# Antibody Fv variants against a transposase IS30-like HTH domain-containing protein

The target was a transposase IS30-like HTH domain-containing protein from Eubacteriales.

Target sequence: MSKRHLMLKDRMELERLYGKGFGAAEIATKLKVHRSTVYNELKRGDTGEMDENGRFGYSAELAQQRLLENYRQRRTARA

Starting Fv, numbered sequentially along each chain: VH: QVQLVQSGAEVKKPGSSVKVSCKASGYTFIDYIIHWVRQAPGQGLEWMGEILPRLGMIDYNQRFKGRVTITADESTSTAYMELSSLRSEDTAVYYCARGLEDAPLVLGIWGQGTLVTVSS VL: DIVMTQTPLSLSVTPGQPASISCRSSQSLVDSNGDTYLHWYLQKPGQSPQLLIYEVSNRYSGVPDRFSGSGSGTDFTLKISRVEAEDVGVYYCMQTNEAPDTFGQGTKLEIK

This is the structural model for those sequences.
């Protein structure tokens, strides 16, 4: 069975669900990923600004950009 | 240097409530999940719930839903667990524990435990 | 809820001899990413639990290499290659694959 990895479309759905005020367990169920994956992803895309629900916001675009930057850094460090 | 220091032992009567504190130091409090785990005398460990303070995200063990409230206060770097409608079977040592940075549900740092005794 | 079953519940070991503790889950602990959420803790007498092994086989910082974890799916093992007096206590496995997170009932290790 192939591994489930978050893609941009999954991050956009996470953004939508998080914006509605869903918790990590509910988001994990809806995205069919582990709740630790949700927590780690929310950290990756954390905007540093409060959203309308009184929580730090999540941006799928920011998470994607940080993922790509992290990939480049890991490739550079392998030398 | 990372520490979790819990409030002192308590003796409570059935039907009352108890609020246990867990003061964190040596790290950025709001960025790590705090878990609550209890242990009845001579018994095993029971997970009660967790909070990520930065997001105010809380998950409870459904066995305790309706009786347990987990909160966090960023200004004092302190997490709290309150258990209401206490019964004698709630007599236990209550622990807080912090997740690892890259494995947030793995309990790497533990508080010293708080004995709560419920007796009439 | 995922039920975690440990065997044996009690173990007496001569110092320097190996020990093995089994943990079985009522359902797979493997998530959709292929990660396995099984962890081991030791509670020494009079102390808080301490992390030994996380995600099946990763030793936590400061844990001696005589401790090792293995297993897959629903069947997991903690091994101590040579038991020392400081290893006395109760060992717990824990799953964090599905909430509520659950522990095994514990295995008490004593020195013979």

All structures and binding effects described here were predicted by computation, and none was measured.

## Design 1: light-chain Gly34Asp and Thr96Tyr

Light-chain Gly34, in CDR-L1, grazed target Lys3, while the backbone of Thr96, in CDR-L3, hydrogen-bonded to target His34. With Gly34Asp and Thr96Tyr engineered in, the Fv was predicted to be a looser partner than the starting design, which remained the running best. No reliable complex emerged, and the effects of the two edits could not be separated.

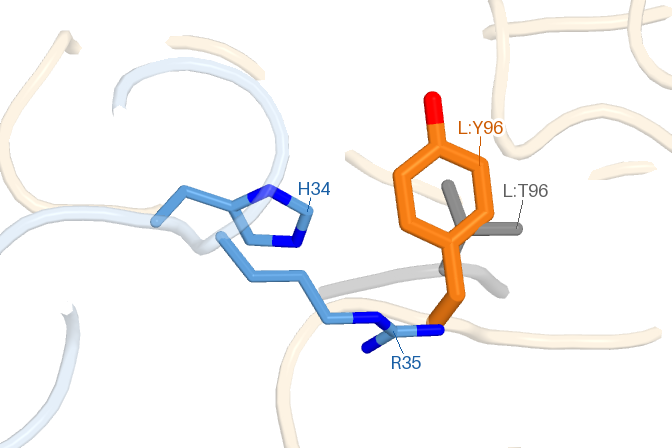
Light-chain Thr96Tyr, with the old side chain in gray, the new one in orange, and target His34 and Arg35 in blue. Throughout, dashed lines are the polar contacts of just the one model drawn; a bond that most other predictions lack is treated as absent in the text.

## Design 2: heavy-chain Asp59Ile

Heavy-chain Asp59, in CDR-H2, hydrogen-bonded to target Tyr39. When it came to Asp59Ile, predicted binding got worse. The variant could not be placed confidently, but isoleucine's inability to form that side-chain bond offered a likely reason.

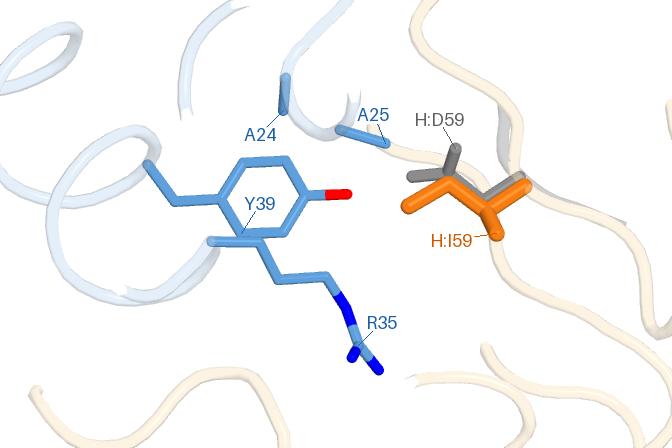
Heavy-chain Asp59Ile beside target Ala24, Ala25, Arg35 and Tyr39.

## Design 3: heavy-chain Leu105Glu

Heavy-chain Leu105, in CDR-H3, lay against target Arg35, Ser36 and Tyr39. In the Leu105Glu variant, modelled recognition of the target was poorer, and the binding geometry was uncertain. Burying a carboxylate probably cost more than the nearby arginine could repay.

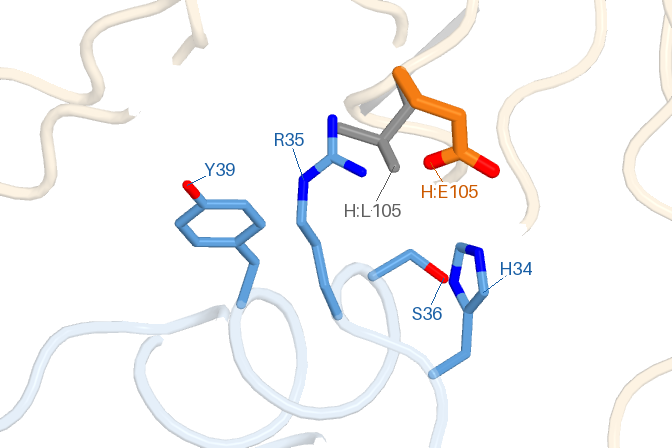
Heavy-chain Leu105Glu overlaid on the earlier pose, with target His34, Arg35, Ser36 and Tyr39.

## Design 4: light-chain Thr96Ser

Thr96Ser removed a methyl group from the light-chain residue whose backbone bonded to target His34. For this Fv, the edit was predicted to hinder binding, and it yielded no dependable pose. Serine retained the hydroxyl, so threonine's branched shape may have helped position the loop.

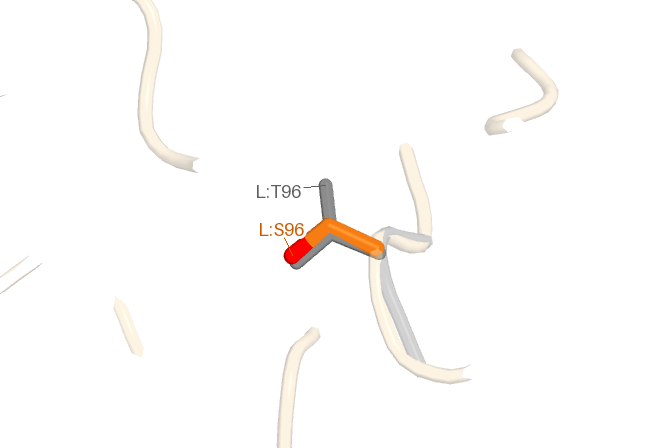
Close-up of light-chain Thr96Ser, with no target residue near enough to be drawn.

## Design 5: light-chain Asn33Asp

Light-chain Asn33, in CDR-L1, hydrogen-bonded to target Thr37. Asn33Asp left the Fv a roughly equal binder in the prediction and was not carried forward. The aspartate lacked that bond and only brushed target Lys3. Either the bond contributed little or a weak attraction to the lysine offset its loss.

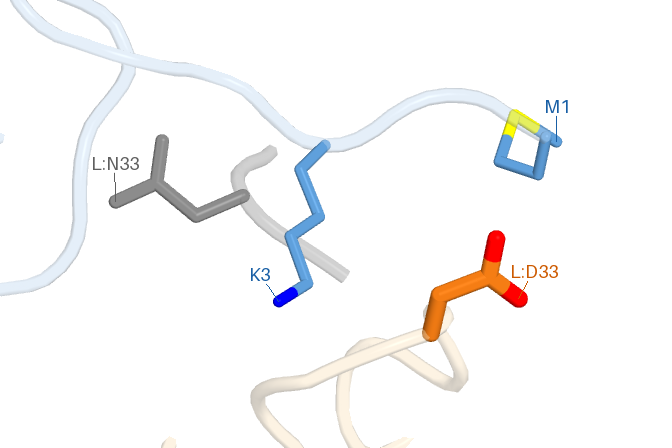
Light-chain Asn33Asp near target Met1 and Lys3, with the old binder overlaid on the new pose.

## Design 6: light-chain Asn97Leu

Light-chain Asn97, in CDR-L3, also hydrogen-bonded through its backbone to target His34. Introducing Asn97Leu gave the target a looser predicted partner. New contacts could not be assigned with confidence, although the polar side chain may have supported the loop conformation that presented this backbone.

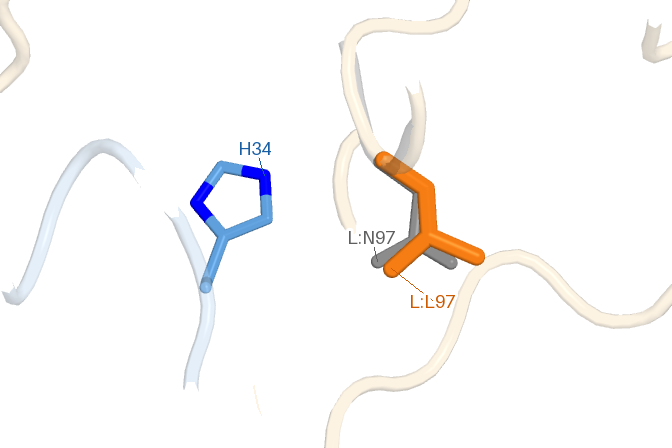
Light-chain Asn97Leu beside target His34.

## Design 7: light-chain Thr96Ile

Thr96Ile placed a branched, nonpolar side chain on the light-chain backbone that bonded to target His34. Here computed binding got worse, with no trustworthy pose. Together with the serine variant and the tyrosine-containing pair, this suggested that the position needed both threonine's compact branching and its hydroxyl.

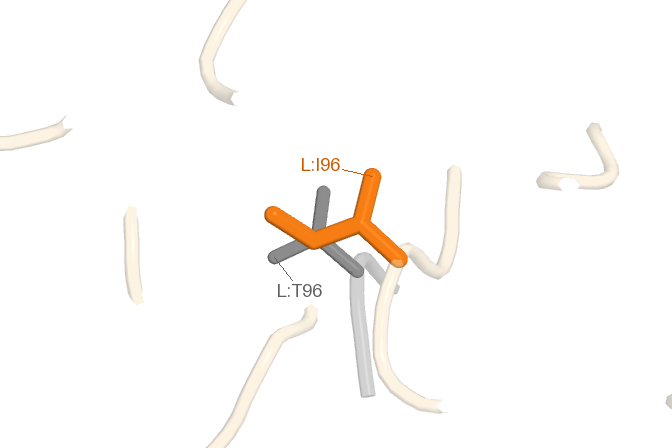
Close-up of light-chain Thr96Ile, with no target residue within drawing range.

## Design 8: light-chain Tyr37Leu

Light-chain Tyr37, in CDR-L1, rested against target His34 and hydrogen-bonded to target Ser36. The Tyr37Leu variant was predicted to recognize the target less well. Its placement was unresolved, but leucine had neither the ring nor the hydroxyl that presumably supported those contacts.

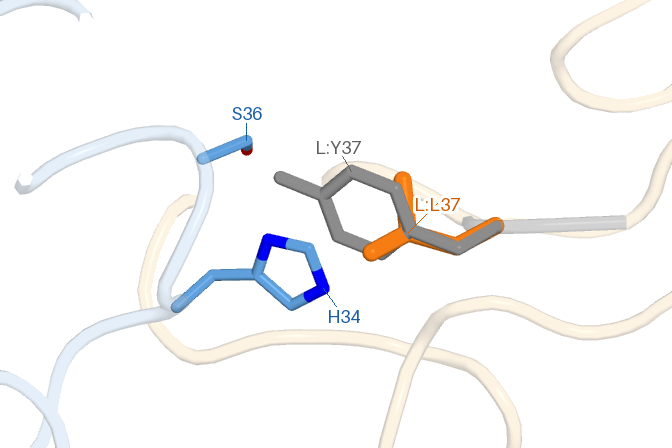
Light-chain Tyr37Leu overlaid on the earlier pose, with target His34 and Ser36.

## Design 9: heavy-chain Pro104Leu

Heavy-chain Pro104, in CDR-H3, sat against target Ser36. Pro104Leu hindered binding in the computation, and no convincing complex was obtained. Proline restricts backbone rotation, so leucine may have loosened the loop or simply crowded the target helix.

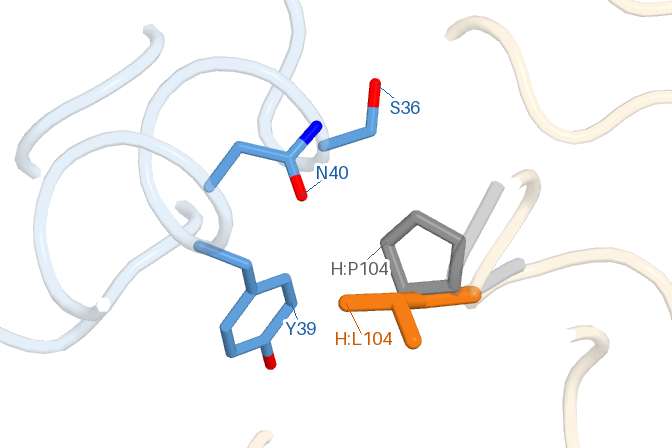
Heavy-chain Pro104Leu beside target Ser36, Tyr39 and Asn40.

## Design 10: heavy-chain Glu50Tyr

Heavy-chain Glu50, in CDR-H2, formed a salt bridge with target Arg35 and a hydrogen bond with target Tyr39, packing against both. Glu50Tyr left the Fv a weaker predicted binder than the starting design, still the running best. No pose was well supported; loss of the charge pair and the bulk of the ring were both plausible causes.

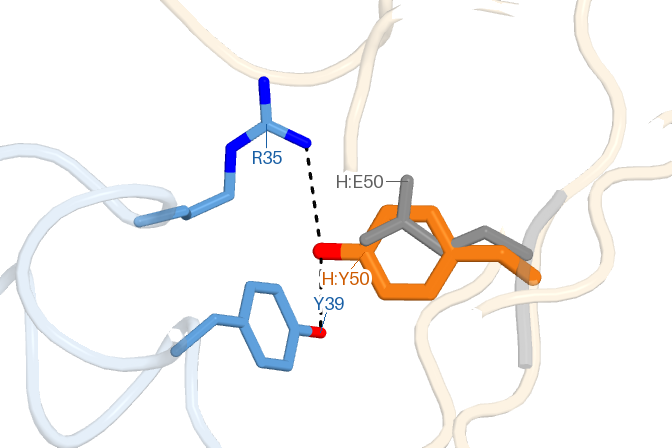
Heavy-chain Glu50Tyr beside target Arg35 and Tyr39.

## Design 11: heavy-chain Gly56Ile and light-chain Ser32Ile

Heavy-chain Gly56, in CDR-H2, had no persistent target contact. Light-chain Ser32, in CDR-L1, lay against target Arg4, shared a backbone-to-backbone hydrogen bond with it, and also bonded to the backbone of target Lys32. With Gly56Ile and Ser32Ile built in, the Fv was predicted to be a tighter partner and became the running best.

Heavy-chain Ile56 packed against target Met50, whereas light-chain Ile32 only skimmed target Met1 and Lys32. Elsewhere, heavy-chain Glu101 lost its salt bridge with target Lys43, and light-chain Asn33 lost its bond to target Thr37. The new hydrophobic contact may have outweighed the polar losses, but neither edit was tested alone.

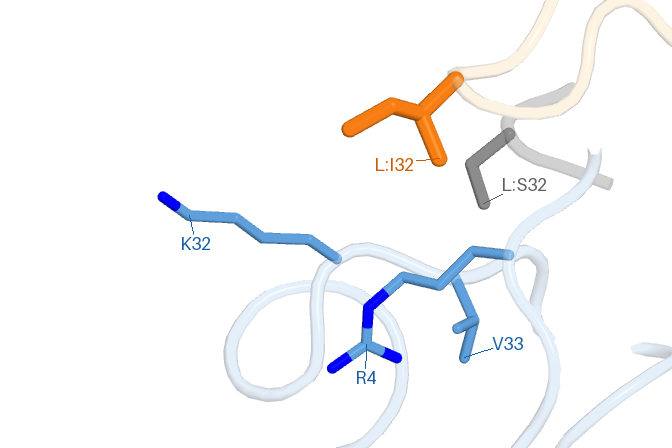
Light-chain Ser32Ile beside target Arg4, Lys32 and Val33.

## Design 12: heavy-chain Leu105Glu

Leu105Glu was next applied to the new running best, in which heavy-chain Leu105 contacted target Arg35 and Ser36. In this background, predicted binding got far worse, and the complex could not be modelled reliably. As in design 3, the site appeared to need nonpolar packing despite the neighboring positive charge.

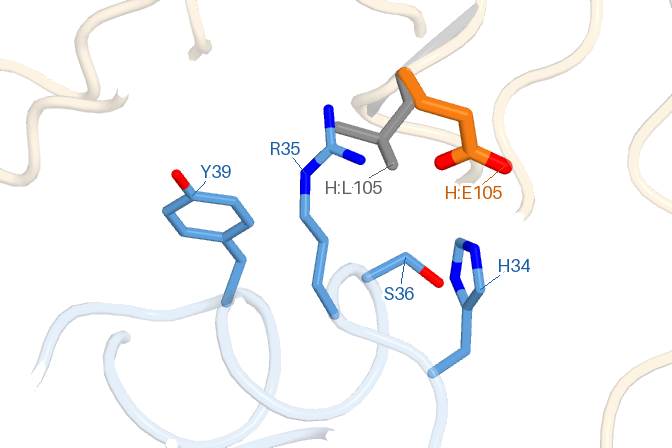
Heavy-chain Leu105Glu superimposed on the earlier pose, near target His34, Arg35, Ser36 and Tyr39.

## Design 13: light-chain Ala99Val

Light-chain Ala99, in CDR-L3, scarcely reached target Ala25 and Arg35. In the Ala99Val variant, predicted recognition was far better, and the edit joined the running best.

Valine packed against both residues. Heavy-chain Asp59 also gained contact with target Ala25 and a hydrogen bond to its backbone, while heavy-chain Leu55 gained packing against target Phe56. The added methyl groups probably filled a gap and helped seat CDR-H2.

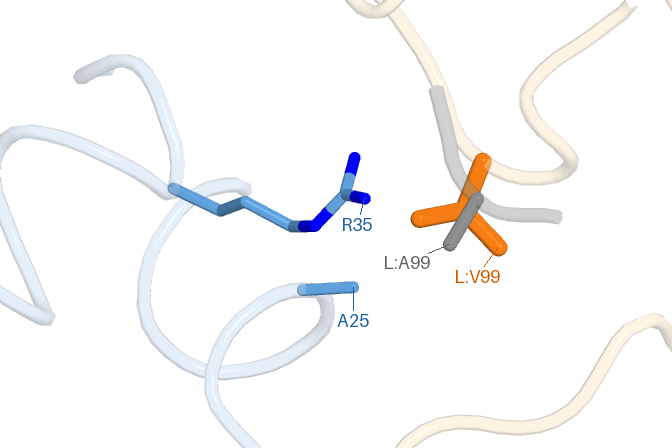
Light-chain Ala99Val beside target Ala25 and Arg35.

## Design 14: heavy-chain Leu55His

Heavy-chain Leu55, in CDR-H2, nestled against target Tyr18, Leu42 and Phe56, and its backbone hydrogen-bonded to target Arg55. For this Fv, Leu55His was predicted to help binding, and it was carried forward.

Histidine kept the same packing partners and hydrogen-bonded to the target at Tyr18, Asp46 and the backbone of Phe56. Neighboring heavy-chain Arg54 gained a backbone-to-backbone bond with target Phe56. The imidazole ring seemed to suit a hydrophobic pocket edged with polar groups that a leucine side chain could not satisfy.

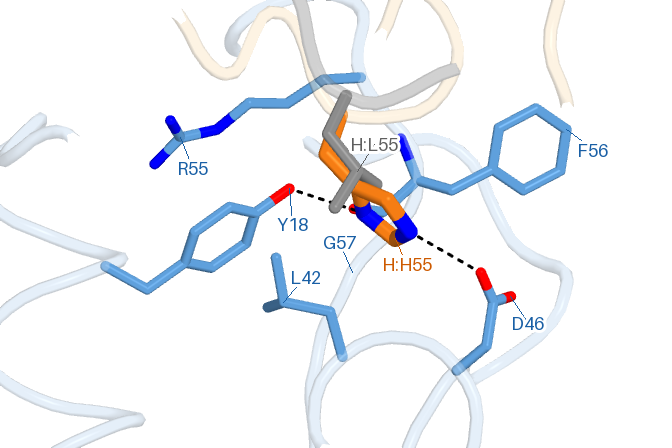
Heavy-chain Leu55His among target Tyr18, Leu42, Asp46, Arg55 and Phe56.

## Design 15: light-chain Ile32Tyr

In the running best, light-chain Ile32 leaned on target Arg4. Ile32Tyr left the Fv about as good a predicted binder and was not retained.

Tyrosine kept the contact with target Arg4. In the heavy chain, the Glu101 backbone gained a hydrogen bond to target Lys43 and Pro104 met target Tyr39, while Asp59 lost a bond to the backbone of target Ala24. These shifts may have cancelled, with either bulky side chain adequate beside the arginine.

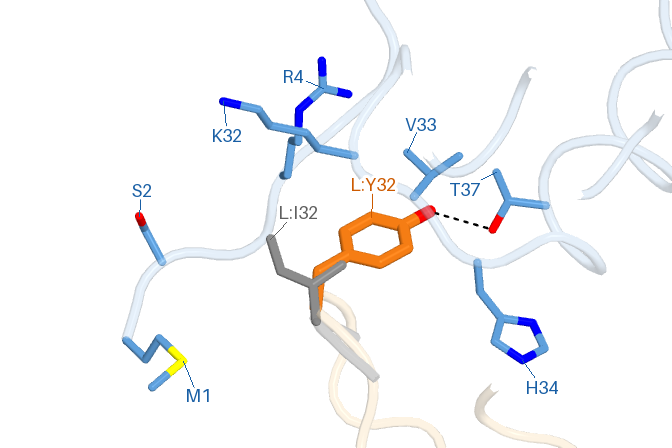
Light-chain Ile32Tyr near target Met1, Arg4, Lys32 and His34.

## The final design and the target's preferences

Design 14 was the best overall, with far better predicted binding than the start. It carried heavy-chain Leu55His and Gly56Ile together with light-chain Ser32Ile and Ala99Val, and its interface was modelled with confidence.

Final sequence: VH: QVQLVQSGAEVKKPGSSVKVSCKASGYTFIDYIIHWVRQAPGQGLEWMGEILPRHIMIDYNQRFKGRVTITADESTSTAYMELSSLRSEDTAVYYCARGLEDAPLVLGIWGQGTLVTVSS VL: DIVMTQTPLSLSVTPGQPASISCRSSQSLVDINGDTYLHWYLQKPGQSPQLLIYEVSNRYSGVPDRFSGSGSGTDFTLKISRVEAEDVGVYYCMQTNEVPDTFGQGTKLEIK

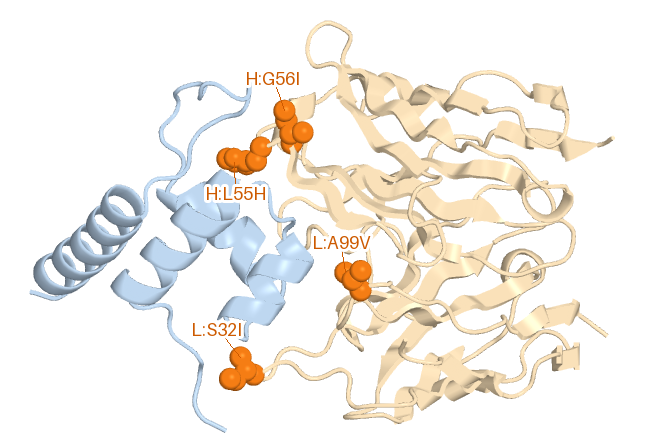
The final complex, with the target in pale blue, the binder in pale orange, and side chains differing from the start as orange spheres.

The predictions favored a mix of charge pairing and nonpolar packing around the target helix bearing Arg35 and Tyr39. Acidic heavy-chain Glu50 and light-chain Asp101 paired with the arginine, while heavy-chain Ile33, Leu52 and Leu105 covered the tyrosine. Light-chain position 99 did best with valine, large enough to pack against target Ala25 and Arg35. Target His34 was held by aromatic light-chain Tyr37 and the backbones of light-chain Thr96 and Asn97.

At the patch formed by target Tyr18, Leu42, Asp46 and Phe56, the predictions preferred heavy-chain His55, which could both pack and hydrogen-bond, supported by heavy-chain Arg54 and Met57. Heavy-chain Ile56 and light-chain Ile32, which ended against target Arg55 and Arg4 respectively, were favored as a pair.

The changes to avoid, on these predictions, were glutamate at heavy-chain position 105, bulky uncharged replacements for heavy-chain Glu50 or Asp59, and leucine in place of heavy-chain Pro104 or light-chain Tyr37 or Asn97. At light-chain position 96, no variant tried matched threonine.